The target is V-type ATP synthase subunit F from an Acholeplasmataceae bacterium.

Target sequence: MKAIYALGNSKTVFLFQSIGIEAFLVTNEKAFNEKLKELTNAKIIIVAETLAPFLSDSQKYEKETYPIILFLPMEGKESGLGLEQLKKDVEKAIGIALLR

Starting nanobody, numbered sequentially along the chain: QVQLVESGGGSVQAGGSLRLSCAASGRTISGFLMAWFRQAPGKERENVAVISSSGSSTYYAESVKGRFTISRDNAKNTVYLQMNSLKPEDTAVYYCAALDVGRVRRLGTNNFDYWGQGTQVTVSS

Structure prediction before any mutation:
């Protein structure tokens, strides 16, 4: 899914690549906000909930074409069962079946 | 709908401690990332502390790190802010806020879904 991306602050985010969602590891406020700005064509960005404190106030005030955001708990989901739960959480929130 | 009610504010001398409570009703907080914000007169509201929906991850503003502790008790549907070594600069109205994890949203000026009415904390020298 080229229009859906995932941002996380641990390697767990890369589990999303196994279901066709391009993932980025971002570990600080600057990297997080720069990556958000780069993803201008995204429709949906899945974000680890632990990144919520990193949102920039300047980006909060913009009326740009930022995508729909989905915060998810990514802690403790390193296994195949964790991936299935993450997939179900995304599909539930957006109402669209994800690729295999 | 979630309603958040803060309590435990008041006046204290510098160096003292206070514990704020945020009681939630309407829904369990187990699916929410919870936060404390504060706003001093004439200043913008600022994030003070955040605790993840599971409780396993926390975040603190640099100005309060080492002095404040956020915690949650899902059985009591309550979030706490323990404030130690208080300084006059900590004087503000403190707000509890909740972000519904697993729900789609658009970015805006405020990403938190629910807010309390606030509780006043005054630290005198």
């Amino acid at each position: 899914m080229k229009a859906i991306y995932a941002l996380g602050n641990s390697k767990t985010v890369f589990l999303f690549q196994s279901i066709g969602i391009e993932a980025f590891l971002v570990t600080n406020e600057k990297a997080f906000n720069e990556k958000l700005k780069e993803l201008t064509n995204a429709k949906i960005i899945i974000v680890a909930e632990t990144l919520a404190p990193f949102l920039s106030d300047s980006q909060k005030y913009e009326k740009e074409t930022y995508p729909i955001i989905l915060f998810l708990p990514m802690e403790g989901k390193e296994s195949g069962l964790g991936l299935e739960q993450l997939k179900k959480d995304v599909e539930k929130a957006i109402g669209i079946a994800l690729l295999r | 709908q979630v309603q958040l009610v803060e309590s435990g504010g008041g006046s204290v001398q510098a160096g003292g401690s206070l514990r704020l409570s945020c009681a939630a009703s309407g829904r369990t907080i187990s699916g929410f990332l919870m936060a404390w914000f504060r706003q001093a007169p004439g200043k913008e509201r600022e994030n003070v502390a955040v605790i993840s929906s599971s409780g396993s991850s926390t975040y603190y503003a640099e100005s309060v790190k080492g002095r404040f502790t956020i915690s949650r008790d899902n059985a009591k549907n309550t979030v706490y802010l323990q404030m130690n070594s208080l300084k006059p600069e900590d004087t503000a109205v403190y707000y509890c806020a909740a972000l519904d994890v697993g729900r789609v949203r658009r970015l805006g000026t405020n990403n938190f879904d629910y807010w309390g009415q606030g509780t006043q904390v005054t630290v005198s020298s």

All structures and binding effects here are computational predictions, with no experimental measurements behind them.

If you make G102S and R105L in the binder's CDR3, predicted binding drops sharply. In the parent, the starting design, their backbones hydrogen-bond to the target's F71 and I69 respectively, and the R105 side chain lies against both. The mutant has no reliable pose, so its contacts can't be read. Losing glycine's flexibility could upset this pairing with the target's strand, but either replacement might be responsible.

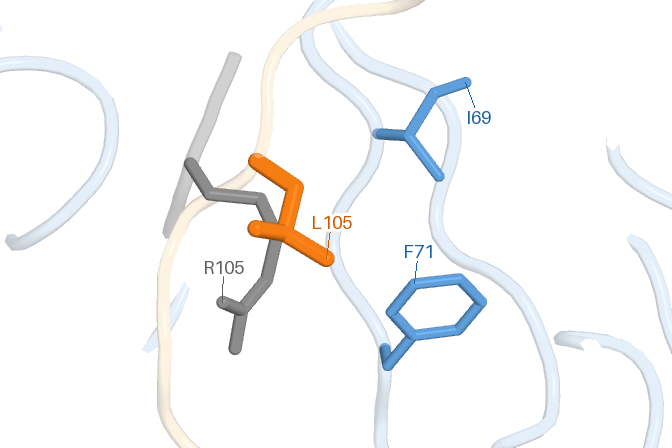
Binder replacement R105L near the target's I69 and F71, with the old side chain gray, the new one orange and target residues blue. In every panel, a dashed line is a polar contact in that particular model; the text goes by what most predictions agree on, which may be fewer bonds.

The mutant with R103K and L107I, both in CDR3, is predicted to associate less readily than the parent. Arginine and lysine at 103 both just graze the target's I69 and L70. At 107, isoleucine keeps the target's Y66 and I69 but trades L55 for P67. Branching closer to the backbone may alter the fit, though the lysine's share of the loss is unknown.

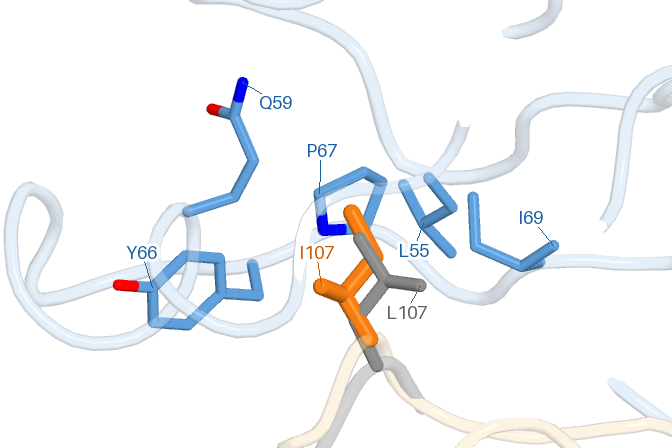
Binder replacement L107I with the target's L55, Q59, Y66, P67 and I69.

Introducing S56I in CDR2 and L107E in CDR3 lowers predicted affinity. Isoleucine rests against the target's E75 but cannot make serine's hydrogen bond. Glutamate gives up leucine's contacts with the target's L55, Y66 and I69, only brushing P67, and the binder's R105 loses its packing against I69. A charge plausibly suits this greasy patch poorly.

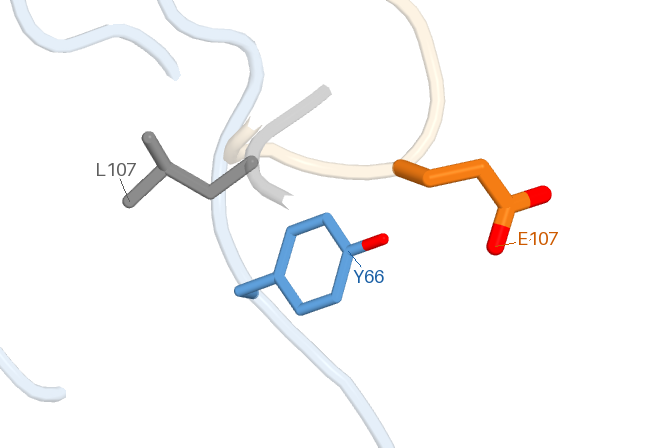
Binder replacement L107E near the target's Y66, with the old binder laid onto the new pose.

According to the prediction, V101L and F112Y in CDR3 make the binder better at holding the target. The longer leucine stays against the target's E49 and P73 and exchanges L72 for F71, whose ring is a good hydrophobic partner. Neither aromatic at 112 makes a steady contact. Elsewhere, the binder's R106 gains a hydrogen bond to the target's Y66 backbone and contact with I68, while binder N111 meets target F71. Leucine is the more direct explanation, but tyrosine could help shape the loop. Both carry forward into the new parent.

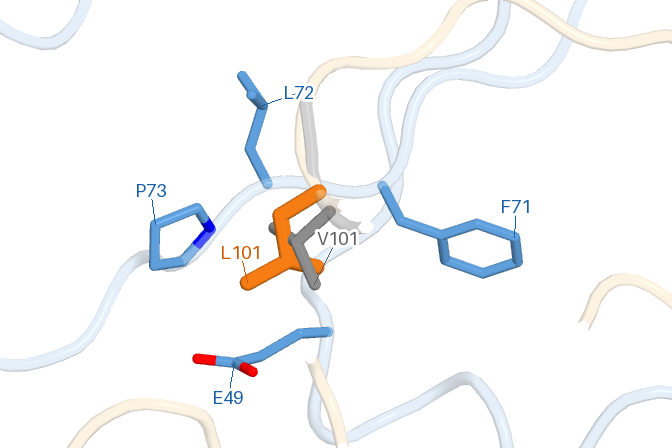
Binder replacement V101L with the target's E49, F71, L72 and P73.

With S56K and L107V, the modelled interface is about as good as the parent's. Lysine loses the hydrogen bond to the target's E75 and hardly reaches it, despite their opposite charges. Valine keeps the target's Y61 and I69 and adds Y66, losing L55 and Q59; its backbone bond to P67 becomes a packing contact. A smaller hydrophobe seems tolerable here, but the parent stays.

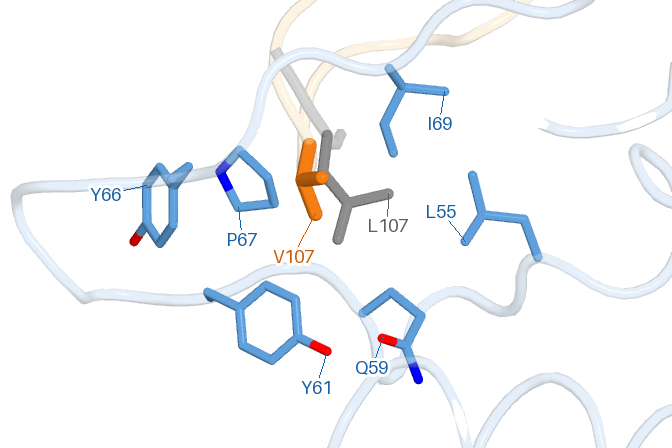
Binder replacement L107V with the target's L55, Q59, Y61, Y66, P67 and I69.

Incorporating S53N in CDR2 and N111F in CDR3 is expected to reduce affinity. Serine 53 hydrogen-bonds to the target's E49 through both backbone and side chain, whereas asparagine keeps only the backbone bond. Phenylalanine 111 adds the target's L55 to the existing F71 contact. The extra hydrophobic contact may not repay the lost bond, or the ring itself may be too bulky.

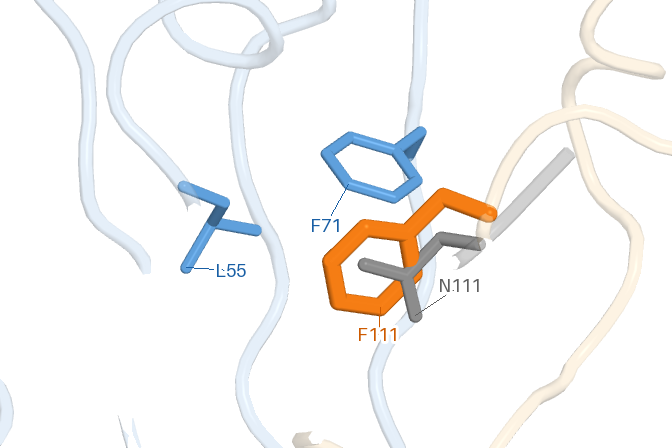
Binder replacement N111F with the target's L55 and F71.

Make S52D in CDR2 and R106S in CDR3, and computed binding falls steeply. The parent's S52 touches the target's E49 and hydrogen-bonds to E75, while its R106 bonds to the target's Y66 backbone and leans on I68. The mutant cannot be placed with confidence. Aspartate would probably be repelled by the two glutamates, and serine lacks arginine's reach, so both are suspects.

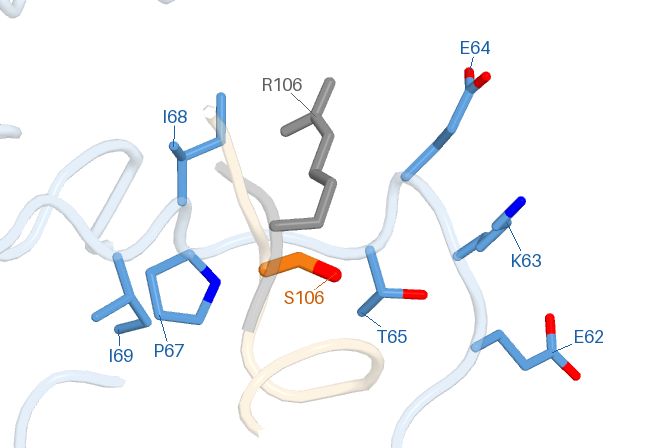
Binder replacement R106S beside the target's E62 to T65 and P67 to I69.

The G102T and L107I mutant is predicted to associate far less readily than the parent. Threonine loses glycine's backbone bond to the target's F71 and makes no lasting contact. Isoleucine retains the target's Y61, I69 and the P67 backbone bond, but drops L55 and Q59. The binder's Y59, V104 and R106 each lose a contact too, although its N111 gains one. This widespread loosening suggests that a side chain at 102 disturbs how the loop sits.

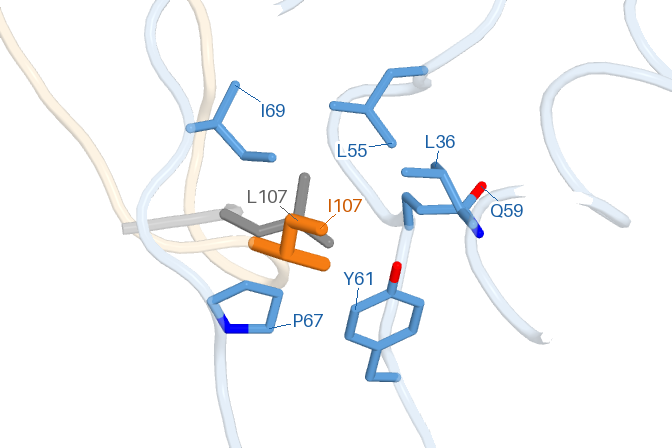
Binder replacement L107I with the target's L36, L55, Q59, Y61, P67 and I69.

Introducing S54K in CDR2 with R105L decreases predicted affinity. Lysine exchanges serine's hydrogen bond to the target's E75 for a glancing touch. Leucine 105 preserves the backbone bond to the target's I69 and the packing against I69 and F71, though the binder's R106 slips off target I68. The contacts don't settle the cause. Since R105L can hold a pose here, G102S looks the likelier source of the first mutant's collapse.

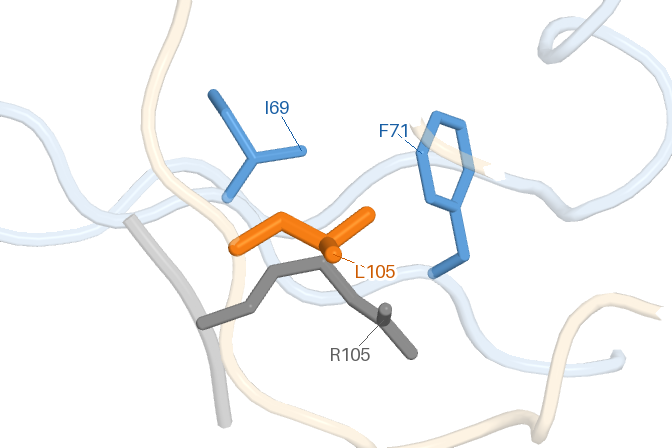
Binder replacement R105L with the target's I69 and F71.

The prediction has L99I and G108P, both in CDR3, making the binder worse at holding the target. Isoleucine meets the target's F71 as leucine did, proline skims the target's K60 where glycine had no steady partner, and the binder's N111 gains target L55. These contacts don't explain the decline. Proline's rigidity or isoleucine's branching might strain the loop.

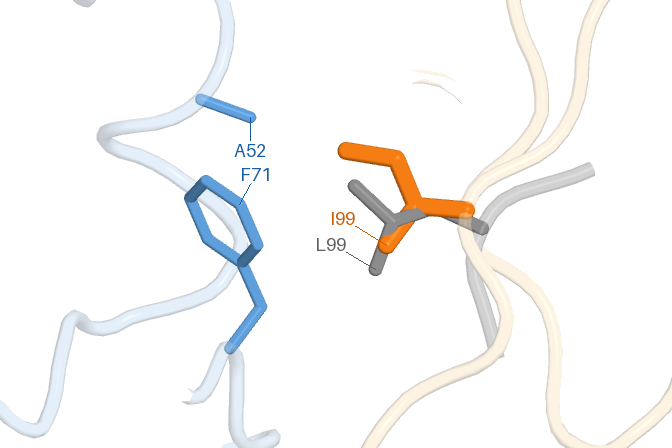
Binder replacement L99I with the target's A52 and F71.

With S54N in CDR2 and V104L in CDR3, the modelled interface is better than the parent's. Valine 104 touched the target's I68 and A93; leucine also reaches L70 and I94, spanning a hydrophobic site between strand and helix. Asparagine loses serine's hydrogen bond to the target's E75. The binder's R106 also lets go of target Y66 and I68, and its Y59 leaves target F54. Fuller packing at 104 plausibly outweighs these losses, though neither replacement is tested alone. This mutant becomes the parent.

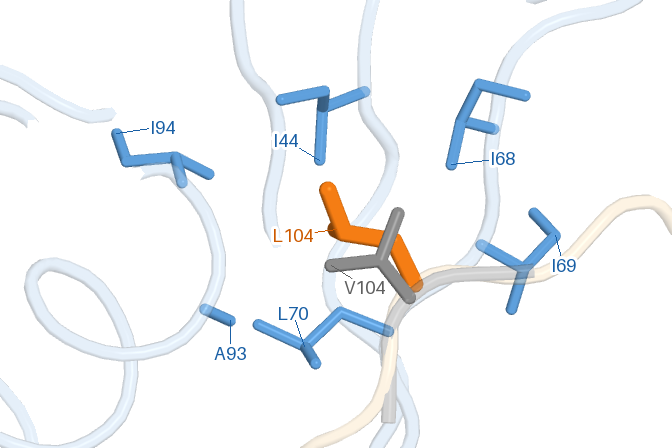
Binder replacement V104L with the target's I44, I68, I69, L70, A93 and I94.

Incorporating L107I and N111I is not expected to alter affinity appreciably. Position 107 keeps the target's L55, Y61 and I69 but loses F71. Position 111, which only grazed the target's L55, now sits against A52, L55 and F71. One isoleucine may cover for the other, so L107I need not be costly in every setting. The parent is retained.

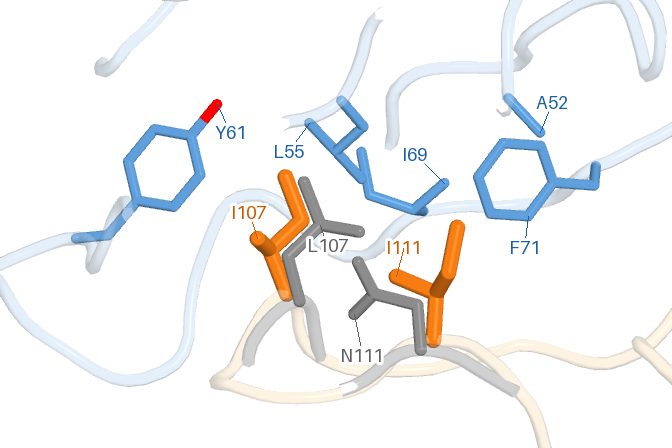
Binder replacements L107I and N111I with the target's A52, L55, Y61, I69 and F71.

If you make S56A and Y59F in CDR2, predicted binding stays about level. Each removes a hydroxyl. Alanine gives up the hydrogen bond to the target's E75, while phenylalanine rests on the target's P53 just as tyrosine did. The ring seems sufficient at 59, and the binder's S52 and S57 may satisfy that glutamate without help from 56. Neither replacement is kept.

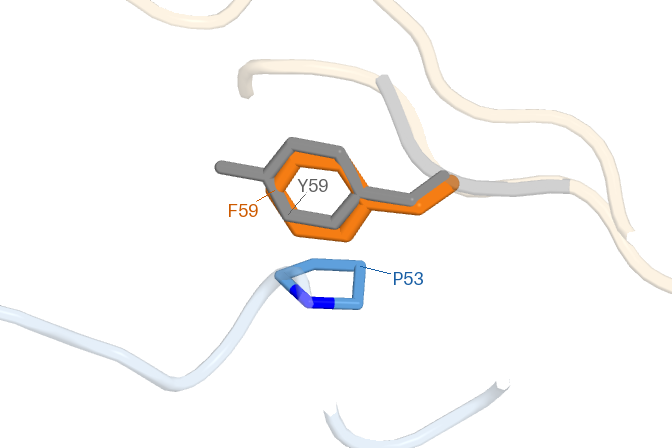
Binder replacement Y59F with the target's P53.

A mutant carrying S53R and G108V is predicted to associate much less readily than the parent. Serine 53 made two hydrogen bonds to the target's E49, glycine 108 had no steady contact, and the mutant yields no trustworthy pose. Arginine complements the glutamate's charge but may be too large for the spot. Valine could also restrict a bend in CDR3.

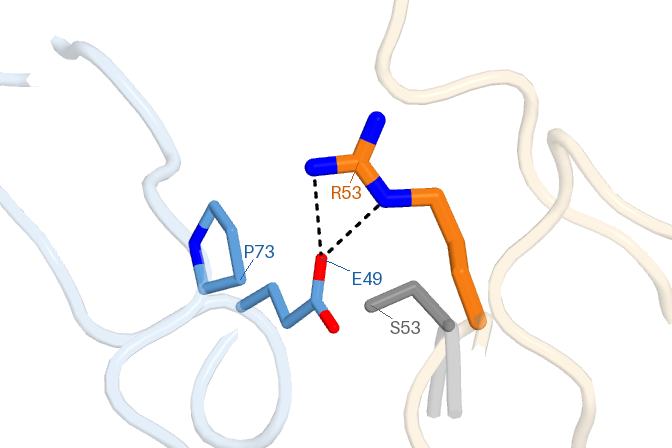
Binder replacement S53R near the target's E49 and P73.

Introducing L99I and L101K greatly decreases predicted affinity. Position 99 still meets the target's F71. Lysine 101 also keeps F71 and forms a salt bridge with the target's E49, but loses P73. The binder's R106 and L107 gain bonds to the target's backbone, and target L55 passes from binder L107 to N111. The new polar contacts may not repay the cost of partly burying a charge, although L99I, present in another weakened mutant, could contribute.

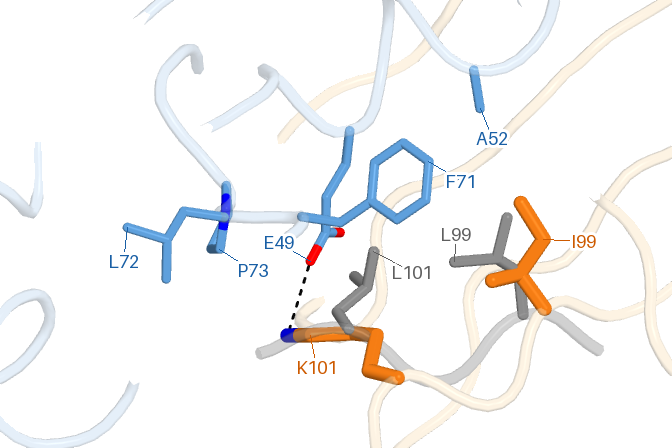
Binder replacements L101K and L99I with the target's E49, A52, F71, L72 and P73.

According to the prediction, S52K and L104F leave the binder much worse at holding the target. Lysine contacts the target's E49 and T50 and forms a salt bridge with E75, but the binder's S56 and S57 both lose their hydrogen bonds to that glutamate. Phenylalanine keeps the target's I68, L70 and A93 while swapping I94 for I44. The lysine may disrupt the serine cluster, and the ring may fit less well than leucine.

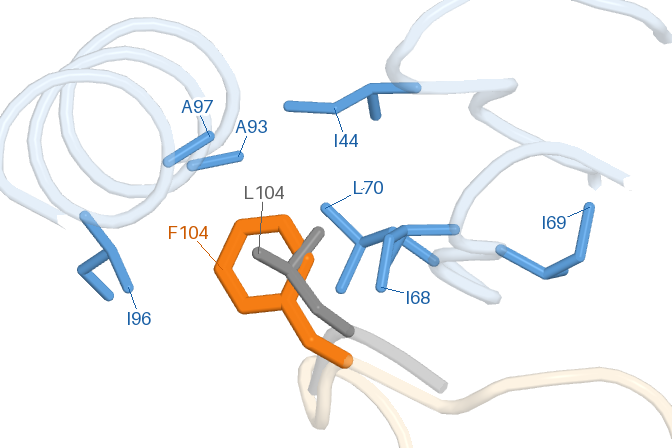
Binder replacement L104F with the target's I44, I68, I69, L70, A93, I96 and A97.

With S56E and G102A, the modelled interface is far worse than the parent's. The original residues bonded to the target's E75 and the F71 backbone respectively, and no dependable pose emerges without them. Glutamate would put like charges together. Alanine joins serine and threonine in accompanying a large loss at 102, suggesting that even a methyl group is too much there.

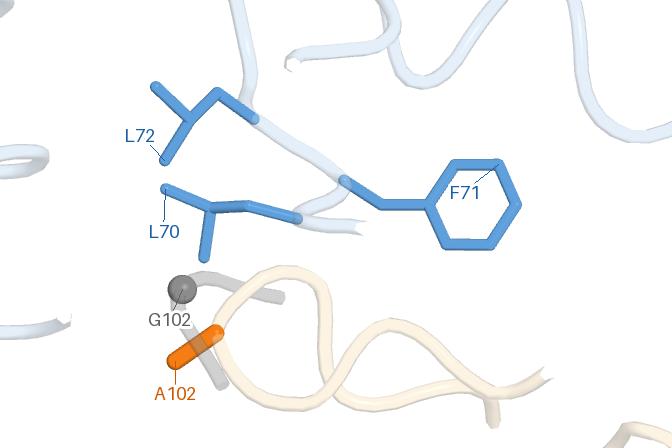
Binder replacement G102A near the target's L70, F71 and L72, with the variant laid onto the earlier design's pose.

The best design overall carries S54N, V101L, V104L and F112Y. It has a confidently modelled interface and is predicted to bind far better than the starting nanobody.

Final sequence: QVQLVESGGGSVQAGGSLRLSCAASGRTISGFLMAWFRQAPGKERENVAVISSNGSSTYYAESVKGRFTISRDNAKNTVYLQMNSLKPEDTAVYYCAALDLGRLRRLGTNNYDYWGQGTQVTVSS

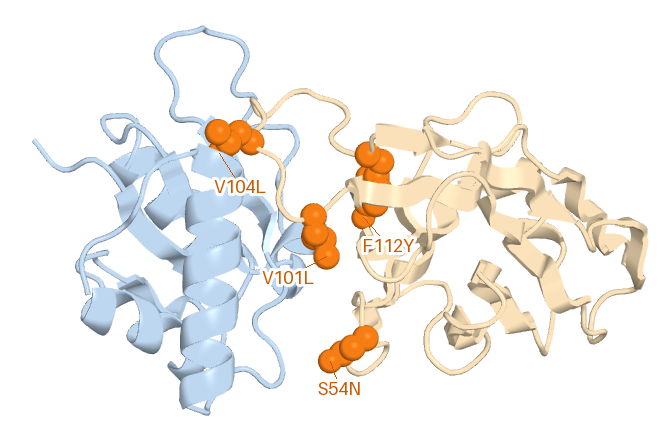
The final complex, with the target pale blue, the binder pale orange and side chains that differ from the start as orange spheres.

The predictions favor a CDR3 that pairs with the target's I68 to L72 strand and covers the hydrophobic surface around it. Binder G102 and R105 supply the backbone bonds, to target F71 and I69, and glycine appears essential at 102. Medium aliphatic side chains suit the rest: leucine at 101 against the target's E49, F71 and P73, leucine at 104 among I68, L70, A93 and I94, and leucine at 99 on F71. Binder position 107 tolerates some variety among hydrophobes over the target's L55, Y61 and I69.

Around the target's E49 and E75, the predictions favor small hydrogen-bond donors, especially the binder's serines at 52 and 53, supported by S57. Positions 54 and 56 can give up their bonds. The binder's L33 adds contact with target E49, while its V50 and an aromatic ring at 59 cover target P53.

Since replacements come in pairs, the warnings are inferences. The predictions argue against any side chain at binder position 102, replacing G108, charges at 101 or 107, an aromatic ring at 104, and acidic residues facing the target's glutamates. Long basic residues aimed at those glutamates bring no predicted gain either, even when a salt bridge forms.